Client: The target is an ArpU family transcriptional regulator from an unclassified Paenibacillus.

Target sequence: MVIKKVLPEIDVKAISSVMSEIFKQYVICKCTVSNPDREQYQRDVESAVNLLADEEKDLITHKFMVSEYIKDYQVYNFMIDPPISKDTFMKIRASAFYKLAILFQERGILQL

Starting nanobody, numbered sequentially along the chain: EVQLQASGGGLVQAGGSLRLSCAASGSGFKVVSMAWYRQSPGKERELVAKSSGGSTTYADSVKGRFTISNDAAKNTVDLQMNSLKPEDTAVYYCNAQVIILGPTHISLNSVWGQGTQVTVSS

Predicted complex (target, then binder):
Amino acid sequence: MVIKKVLPEIDVKAISSVMSEIFKQYVICKCTVSNPDREQYQRDVESAVNLLADEEKDLITHKFMVSEYIKDYQVYNFMIDPPISKDTFMKIRASAFYKLAILFQERGILQL
Amino acid sequence: EVQLQASGGGLVQAGGSLRLSCAASGSGFKVVSMAWYRQSPGKERELVAKSSGGSTTYADSVKGRFTISNDAAKNTVDLQMNSLKPEDTAVYYCNAQVIILGPTHISLNSVWGQGTQVTVSS
Repeated sequence: MVIKKVLPEIDVKAISSVMSEIFKQYVICKCTVSNPDREQYQRDVESAVNLLADEEKDLITHKFMVSEYIKDYQVYNFMIDPPISKDTFMKIRASAFYKLAILFQERGILQL
Repeated sequence: EVQLQASGGGLVQAGGSLRLSCAASGSGFKVVSMAWYRQSPGKERELVAKSSGGSTTYADSVKGRFTISNDAAKNTVDLQMNSLKPEDTAVYYCNAQVIILGPTHISLNSVWGQGTQVTVSS
């Protein structure tokens, strides 16, 4: 209930942009020389993603957590089994982003 | 800290044109959207135009007369106001939704500029 008031007041495109920046930073952390801060950031992102429903986790992992260059159609046509429609992809992503906004705030990664 | 600076208001006769400009300044931020709002005396502040992710939205009362445009490289948004009417008289405010890239976290902030008076005389 209370969480809906926070998220419905925020532009959907703003949330998408925020998530893209968070996962871009995550990919950078995986690809660079490790230090305690990068390891903590990586663990915090991964722990939040691990709390998602299986279909949400599958989508987020393939689209956002390996490379910033993965296209949506590659995920919903070829990386998710069985393939899903673009509309279903967008619904699962929206549900995942809603939960991740909460989980990332709890971990101190995101302030809204 | 991100700050918005608005300019371009003034007095114009009905049928005239004005161009408002708003620039975001600061460091460590990314603009997600920029918008113009207006407020007439005794009325609620209302959305005039918004630019977000390549999409634009206009209030019905200004469609076809006003054009919002943004320059992402300069973090600026302009509002070209043509065919102005006395009912367009208001204080115009720019607004931005910005991502702040901090050392330990990412923030999403809503930032407002100071208003600029637009007066359209008949």

Consultant: Every structure and binding effect here is computed rather than measured.

Client: The first round is I99L+I106P, in the binder's CDR3. I99 rests against target S17 and V18, while I106 contacts E21 and I22 and hydrogen-bonds backbone to backbone with I109 and Q111. Is the variant predicted to bind better?

Consultant: No, far worse, so the starting design remains the parent sequence, the one we build on. No reliable pose emerges. Proline lacks an amide hydrogen and probably disrupts the backbone pairing, though I99L may contribute.

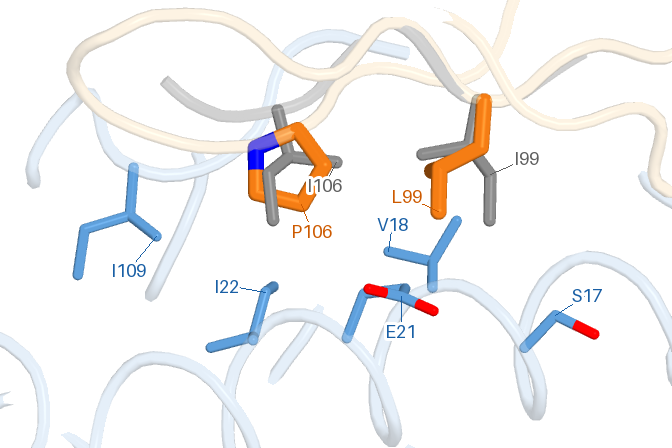
I99L+I106P is laid onto the earlier pose near target S17, V18, E21, I22 and I109, with old side chains gray, new ones orange and target residues blue. Dashes in these pictures mark polar contacts in a single prediction; some don't hold up in repeat predictions, and the text doesn't count them.

Client: Next is S55D+I106V. S55, in CDR2, hydrogen-bonds to target K13, and I106 sits as before. Is this a predicted improvement on the parent sequence?

Consultant: Yes, an improvement, and both substitutions carry forward. D55 forms a salt bridge with K13, while V106 keeps isoleucine's contacts. Binder G102 and T104 also reach target Q25 and D37. The charge pair is a plausible cause, but it isn't tested alone.

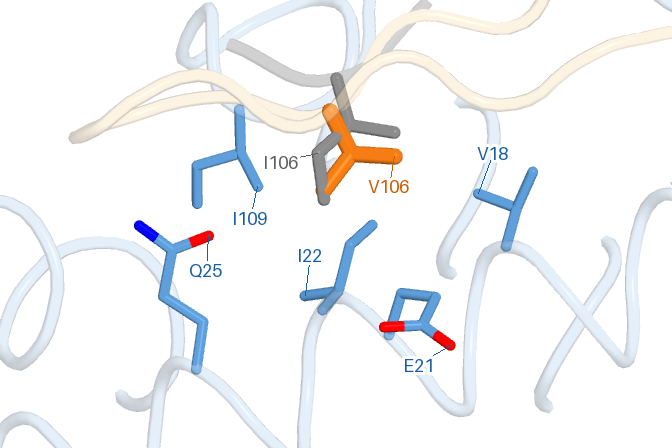
I106V is shown with target V18, E21, I22, Q25 and I109.

Client: H105 lies against target I109 and Q111, and V106 against E21 and I22. Should we expect looser binding after H105T+V106I?

Consultant: No, about equally tight, so the parent sequence stays. T105 contacts target I109 and L110 and bonds to the G108 backbone, while I106 matches valine's contacts. Neighbouring binder residues lose links to Q25, D37 and Q111, perhaps cancelling any gain.

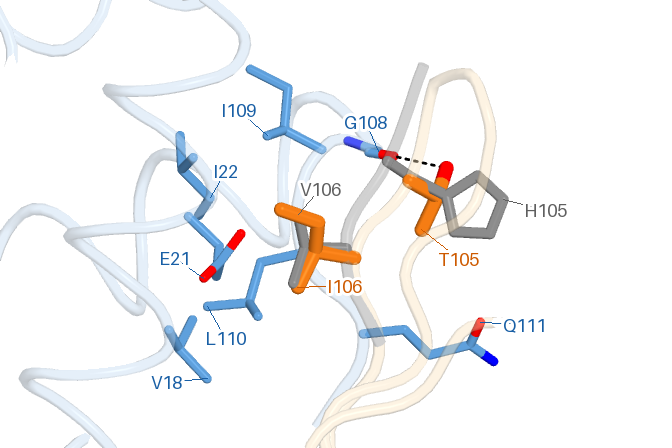
H105T+V106I is shown with target E21, I22 and G108 through Q111.

Client: G53 and G102 make backbone hydrogen bonds to target K13 and Q25, respectively. True or false: G53H+G102D is predicted to bind less tightly.

Consultant: False; it's roughly equal, and neither is kept. H53 leans on K13 and bonds to target S17, and D102 retains the Q25 bond. Both sites seem to have room for a side chain without needing one.

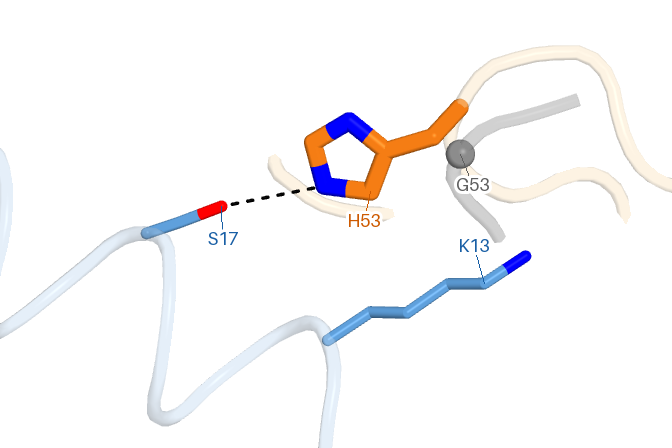
G53H is shown beside target K13 and S17.

Client: G102 has that Q25 bond, and L108 nestles among target A14, V18 and L112, pairing backbones with Q111. What happens to modelled binding with G102D+L108F?

Consultant: It's roughly unchanged, and the parent sequence stands. F108 keeps those contacts and adds target I10, while binder S52 loses a bond to D11. This hydrophobic patch apparently accepts either nonpolar side chain.

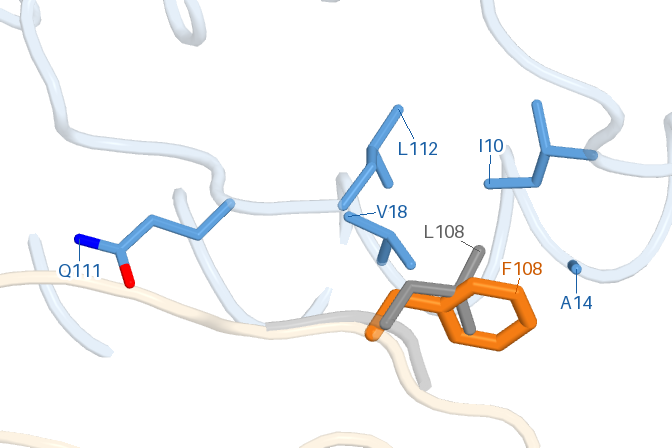
L108F is shown among target I10, A14, V18, Q111 and L112.

Client: S107 hydrogen-bonds to target Q111. Is predicted binding gained or reduced with S107G?

Consultant: Neither, so serine stays. G107 only grazes Q111, which suggests that the serine's hydrogen bond is worth little, as is common where water can supply a replacement.

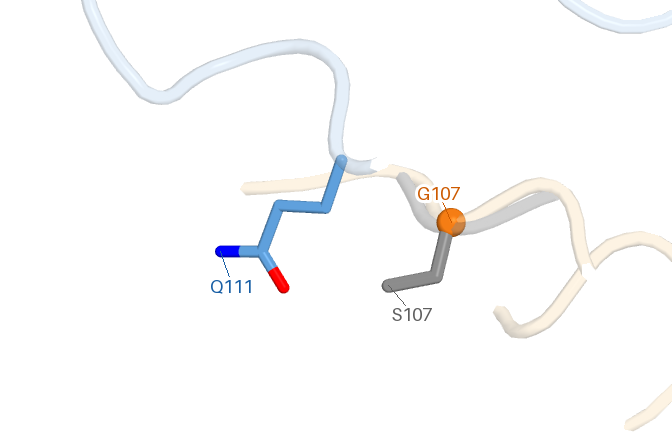
S107G is shown beside target Q111.

Client: K30, in CDR1, forms a salt bridge with target E21. Does the modelled nanobody bind better with K30A?

Consultant: No, worse, and lysine stays. A30 has no lasting target contact, and the bond from binder G53 to K13 also goes. The likely cost is removing the positive partner of the acidic E21.

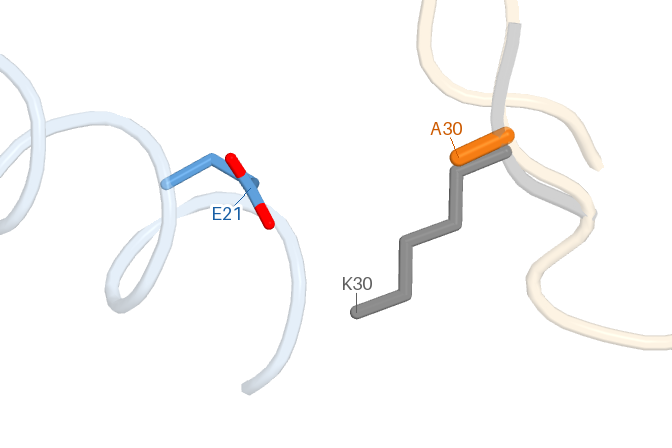
K30A is shown with target E21.

Client: G53 has its backbone bond to target K13. Is G53E expected to improve on the parent sequence?

Consultant: No, it's roughly equal and isn't adopted. E53 bonds to target S17 in place of K13, which looks like an even trade.

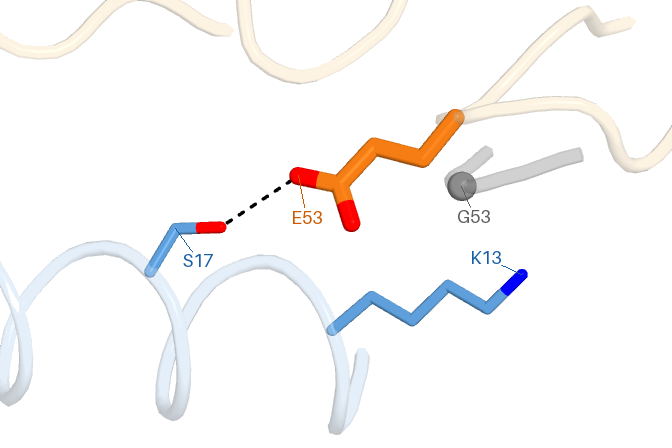
G53E is shown with target K13 and S17.

Client: H105 rests on target I109 and Q111. Will the target be held less tightly after H105W, according to the predictions?

Consultant: No, more tightly, and W105 joins the parent sequence. It touches the same residues, while the hydrogen bond from binder S107 shifts to the Q111 backbone. The larger ring may cover this target loop better, though the contacts don't establish that.

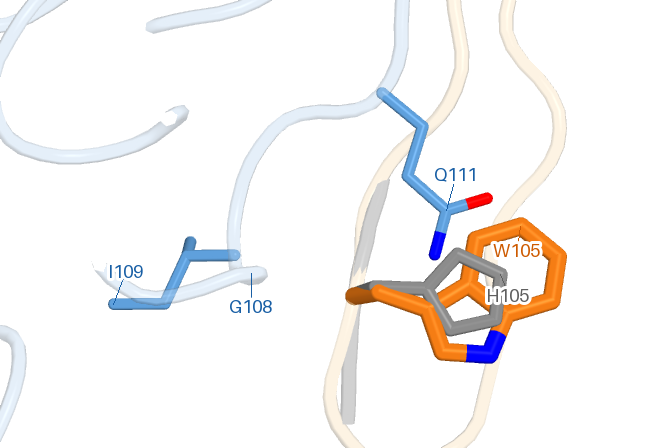
H105W is shown against target G108, I109 and Q111.

Client: L101 lies against target E21. True or false: L101Y weakens computed binding.

Consultant: True, so leucine stays. Y101 still touches E21 and even adds a hydrogen bond to it, so the contacts don't explain the loss. An aromatic ring may fit poorly against this helix.

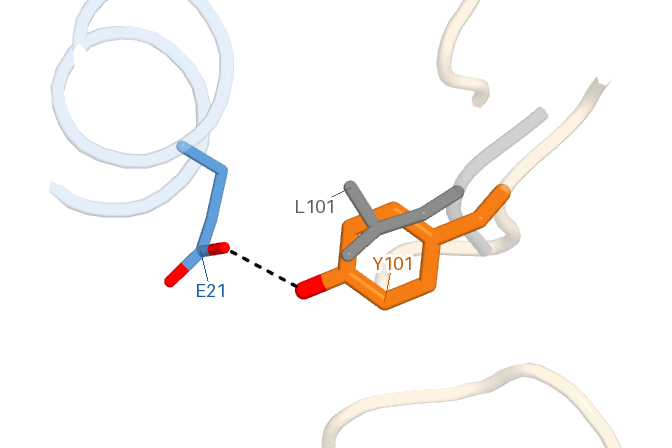
L101Y is shown beside target E21.

Client: T104 sits against target D37 and Y41. What happens to predicted binding if we go with T104N?

Consultant: Nothing really, and we keep threonine. N104 merely brushes those residues and target G108 and I109, so close packing here seems dispensable.

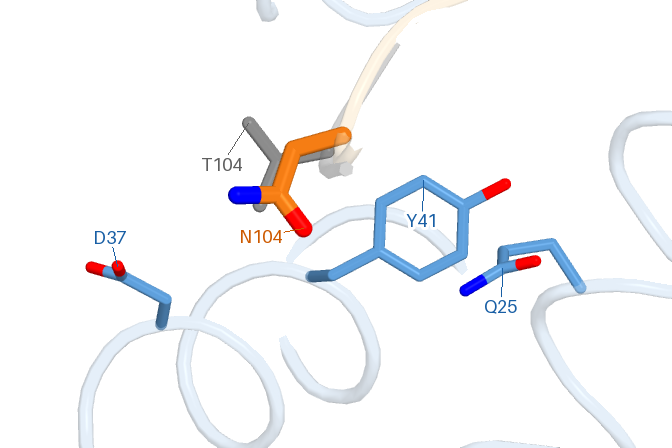
T104N is shown with target Q25, D37 and Y41.

Client: Q97 only skims target D11 and A14, and the binder's N109 has no consistent target contact. Is computed binding gained or reduced with Q97L+N109R?

Consultant: Gained, and both enter the parent sequence. L97 hardly reaches A14, and R109 has no stable partner. The contacts don't account for the gain, and neither substitution can be credited alone.

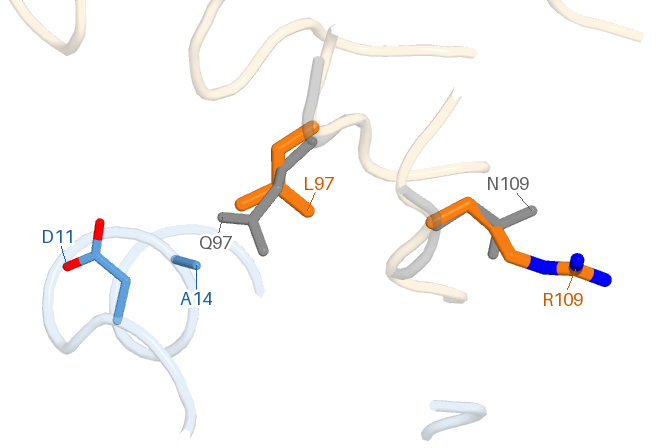
Q97L+N109R is shown with target D11 and A14.

Client: Now L97 grazes target A14, and L101 still rests on E21. Is binding predicted to be better with L97H+L101F?

Consultant: No, far worse, and both are dropped. H97 makes no persistent contact, F101 stays on E21, and binder T104 loses target Y41. Together with L101Y, this hints that position 101 dislikes rings, but losing L97 could matter as much.

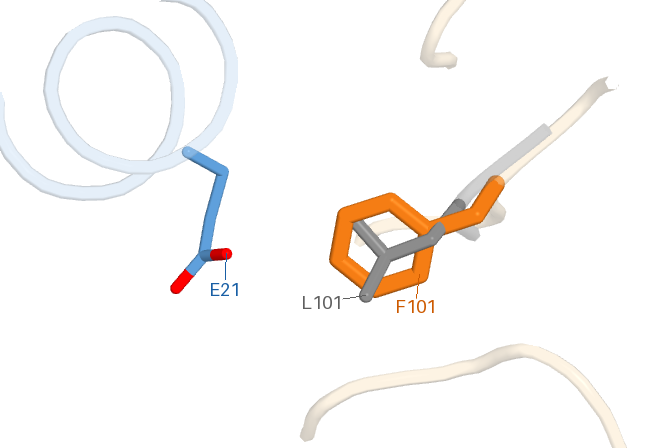
L101F is shown beside target E21.

Client: W105 covers target I109 and Q111. Is W105G a predicted improvement on the parent sequence?

Consultant: No, roughly equal, so tryptophan remains. G105 gives up that packing but makes a backbone bond to target Q25, and binder S52 regains its bond to D11. A more flexible loop may compensate by rearranging, so bulk isn't the only workable option.

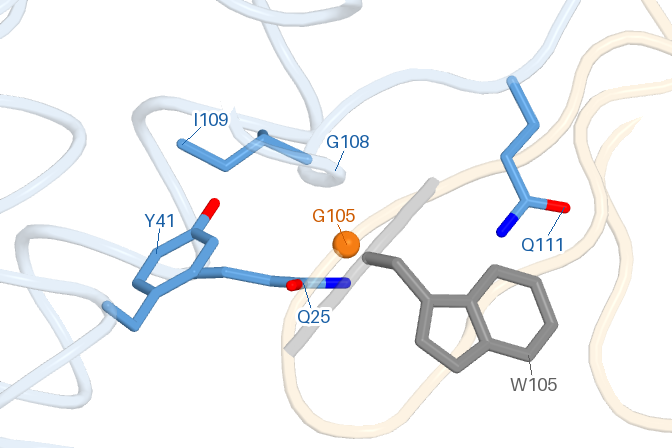
W105G is shown with target Q25, Y41, G108, I109 and Q111.

Client: D55 forms its salt bridge with target K13, while V106 touches I22 and pairs backbones with I109 and Q111. Do you expect looser binding after D55S+V106S?

Consultant: Yes, far looser, and the parent sequence stands. The variant has no dependable pose. Since the starting design has a pose with S55, I suspect the small, polar serine at 106 suits the nonpolar I22 poorly. The effect of losing D55 can't be separated out, though.

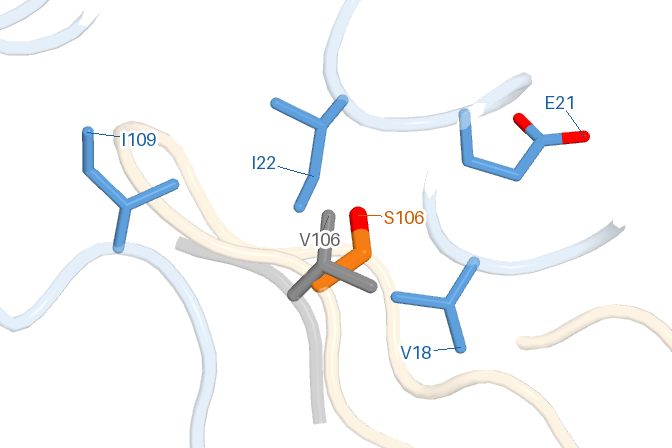
V106S is laid onto the earlier pose near target V18, E21, I22 and I109.

Client: S52 now just brushes target K13, and S107 touches Q111 and bonds to its backbone. True or false: S52Q+S107A is modelled to bind less tightly.

Consultant: False; predicted binding is tighter, and both carry forward. Q52 bonds to target D11 and lies along K13. A107 still touches Q111, and binder R109 takes over the bond to its backbone. Glutamine's longer reach may help, as may the rearrangement around Q111.

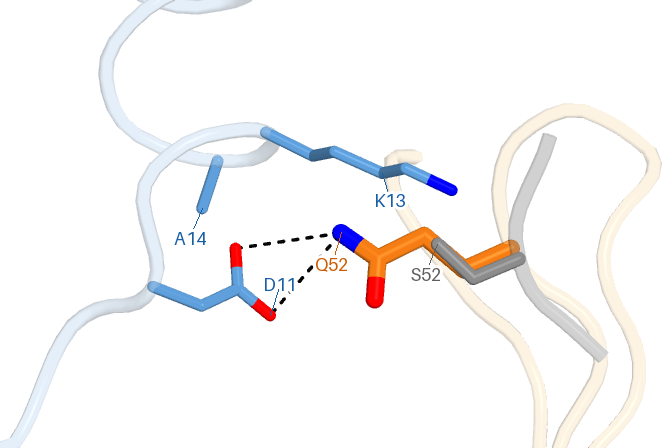
S52Q is shown with target D11, K13 and A14.

Client: With Q52 bonded to target D11 and resting on K13, what happens to computed binding with Q52E?

Consultant: It's roughly unchanged, so glutamine stays. E52 keeps the K13 contact and adds a backbone bond to it, but puts a negative charge near D11. Attraction and repulsion may cancel.

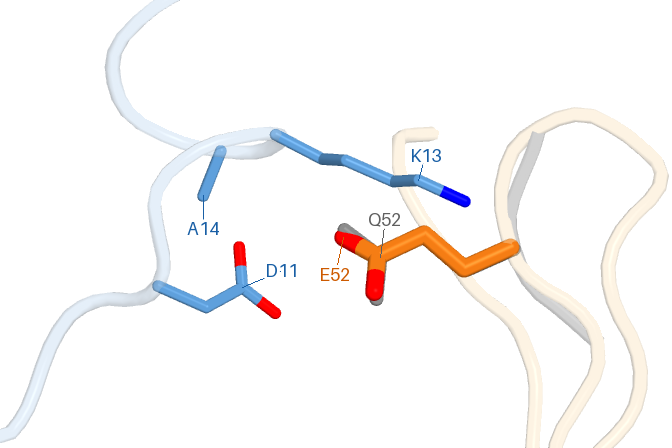
Q52E is shown with target D11, K13 and A14.

Client: G102 bonds through its backbone to target Q25, which P103 scarcely reaches. Is predicted binding gained or reduced with G102P+P103A?

Consultant: Greatly reduced, and neither is kept. P102 loses steady contact, although A103 picks up the Q25 bond. Moving the rigid proline probably changes the shapes the loop can adopt. Aspartate is tolerated at 102 in earlier rounds, so losing glycine alone is a less likely cause.

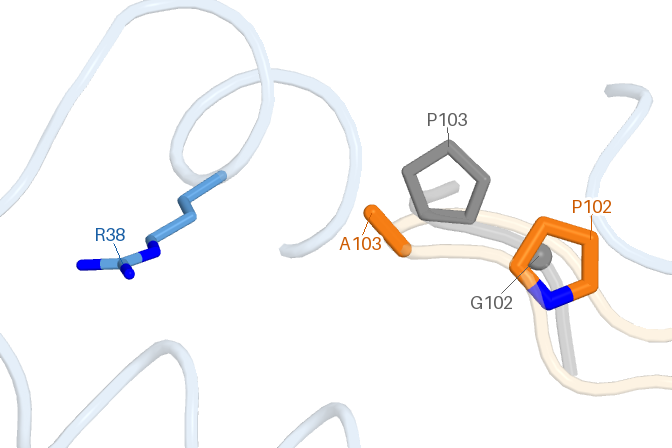
G102P+P103A is shown with target R38.

Client: W105 still lies over target I109 and Q111. Is the nanobody expected to bind better with W105R?

Consultant: No, worse, so tryptophan stays. R105 touches Q111 and bonds to the target's G108 backbone but loses I109, and binder A107 slips off Q111. Since glycine is tolerated, lost packing alone seems insufficient; a long, charged side chain may unsettle this stretch.

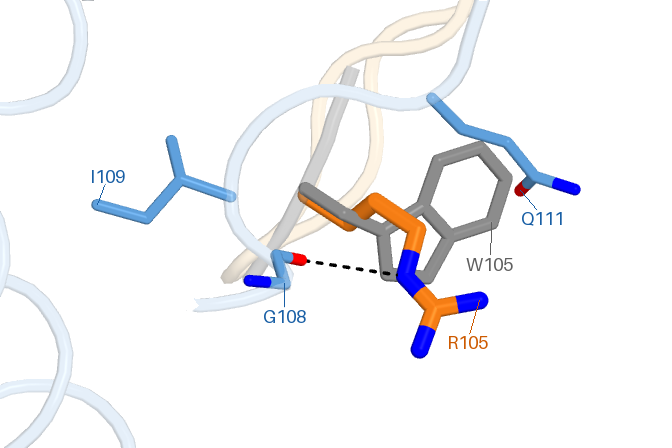
W105R is shown against target G108, I109 and Q111.

Client: Which design comes out best overall?

Consultant: The one carrying S52Q+S55D+Q97L+H105W+I106V+S107A+N109R. It is predicted to bind far better than the start, with a confidently modelled interface.

Final sequence: EVQLQASGGGLVQAGGSLRLSCAASGSGFKVVSMAWYRQSPGKERELVAKSQGGDTTYADSVKGRFTISNDAAKNTVDLQMNSLKPEDTAVYYCNALVIILGPTWVALRSVWGQGTQVTVSS

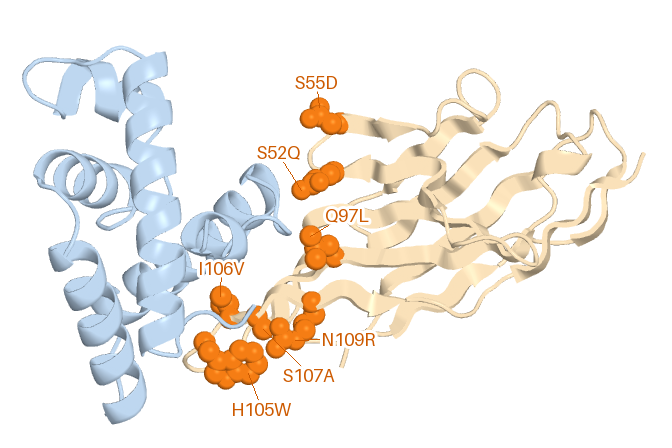
The whole final complex is shown with the target pale blue, the binder pale orange and side chains that differ from the start as orange spheres.

Client: What does this target want from a binder?

Consultant: The predictions favor a CDR3 whose positions 106 and 108 pair backbones with target I109 and Q111 while laying nonpolar side chains against I22, V18 and L112. Valine or isoleucine suits 106, and leucine or phenylalanine suits 108. Binder I99 and L101 cover the helix around target E21. At 105, tryptophan beats histidine and arginine, although glycine does about as well.

Around that core, they favor complementary polar partners: binder K30 for target E21, D55 for K13, and Q52 for D11, which also forms a salt bridge with the unvaried binder K50. Of these, only K30 shows its worth in a single substitution. Binder L97 and R109 help as a pair for unclear reasons, while positions 53, 104 and 107 tolerate the changes tried.

They disfavor removing K30 or placing tyrosine at 101 or arginine at 105. Paired substitutions also cast suspicion on phenylalanine at 101, histidine at 97, proline or serine at 106, and moving the proline from 103 to 102. An extra hydrogen bond is no guarantee of better predicted binding, so preserve the loop shape, nonpolar fit and charge pairing first.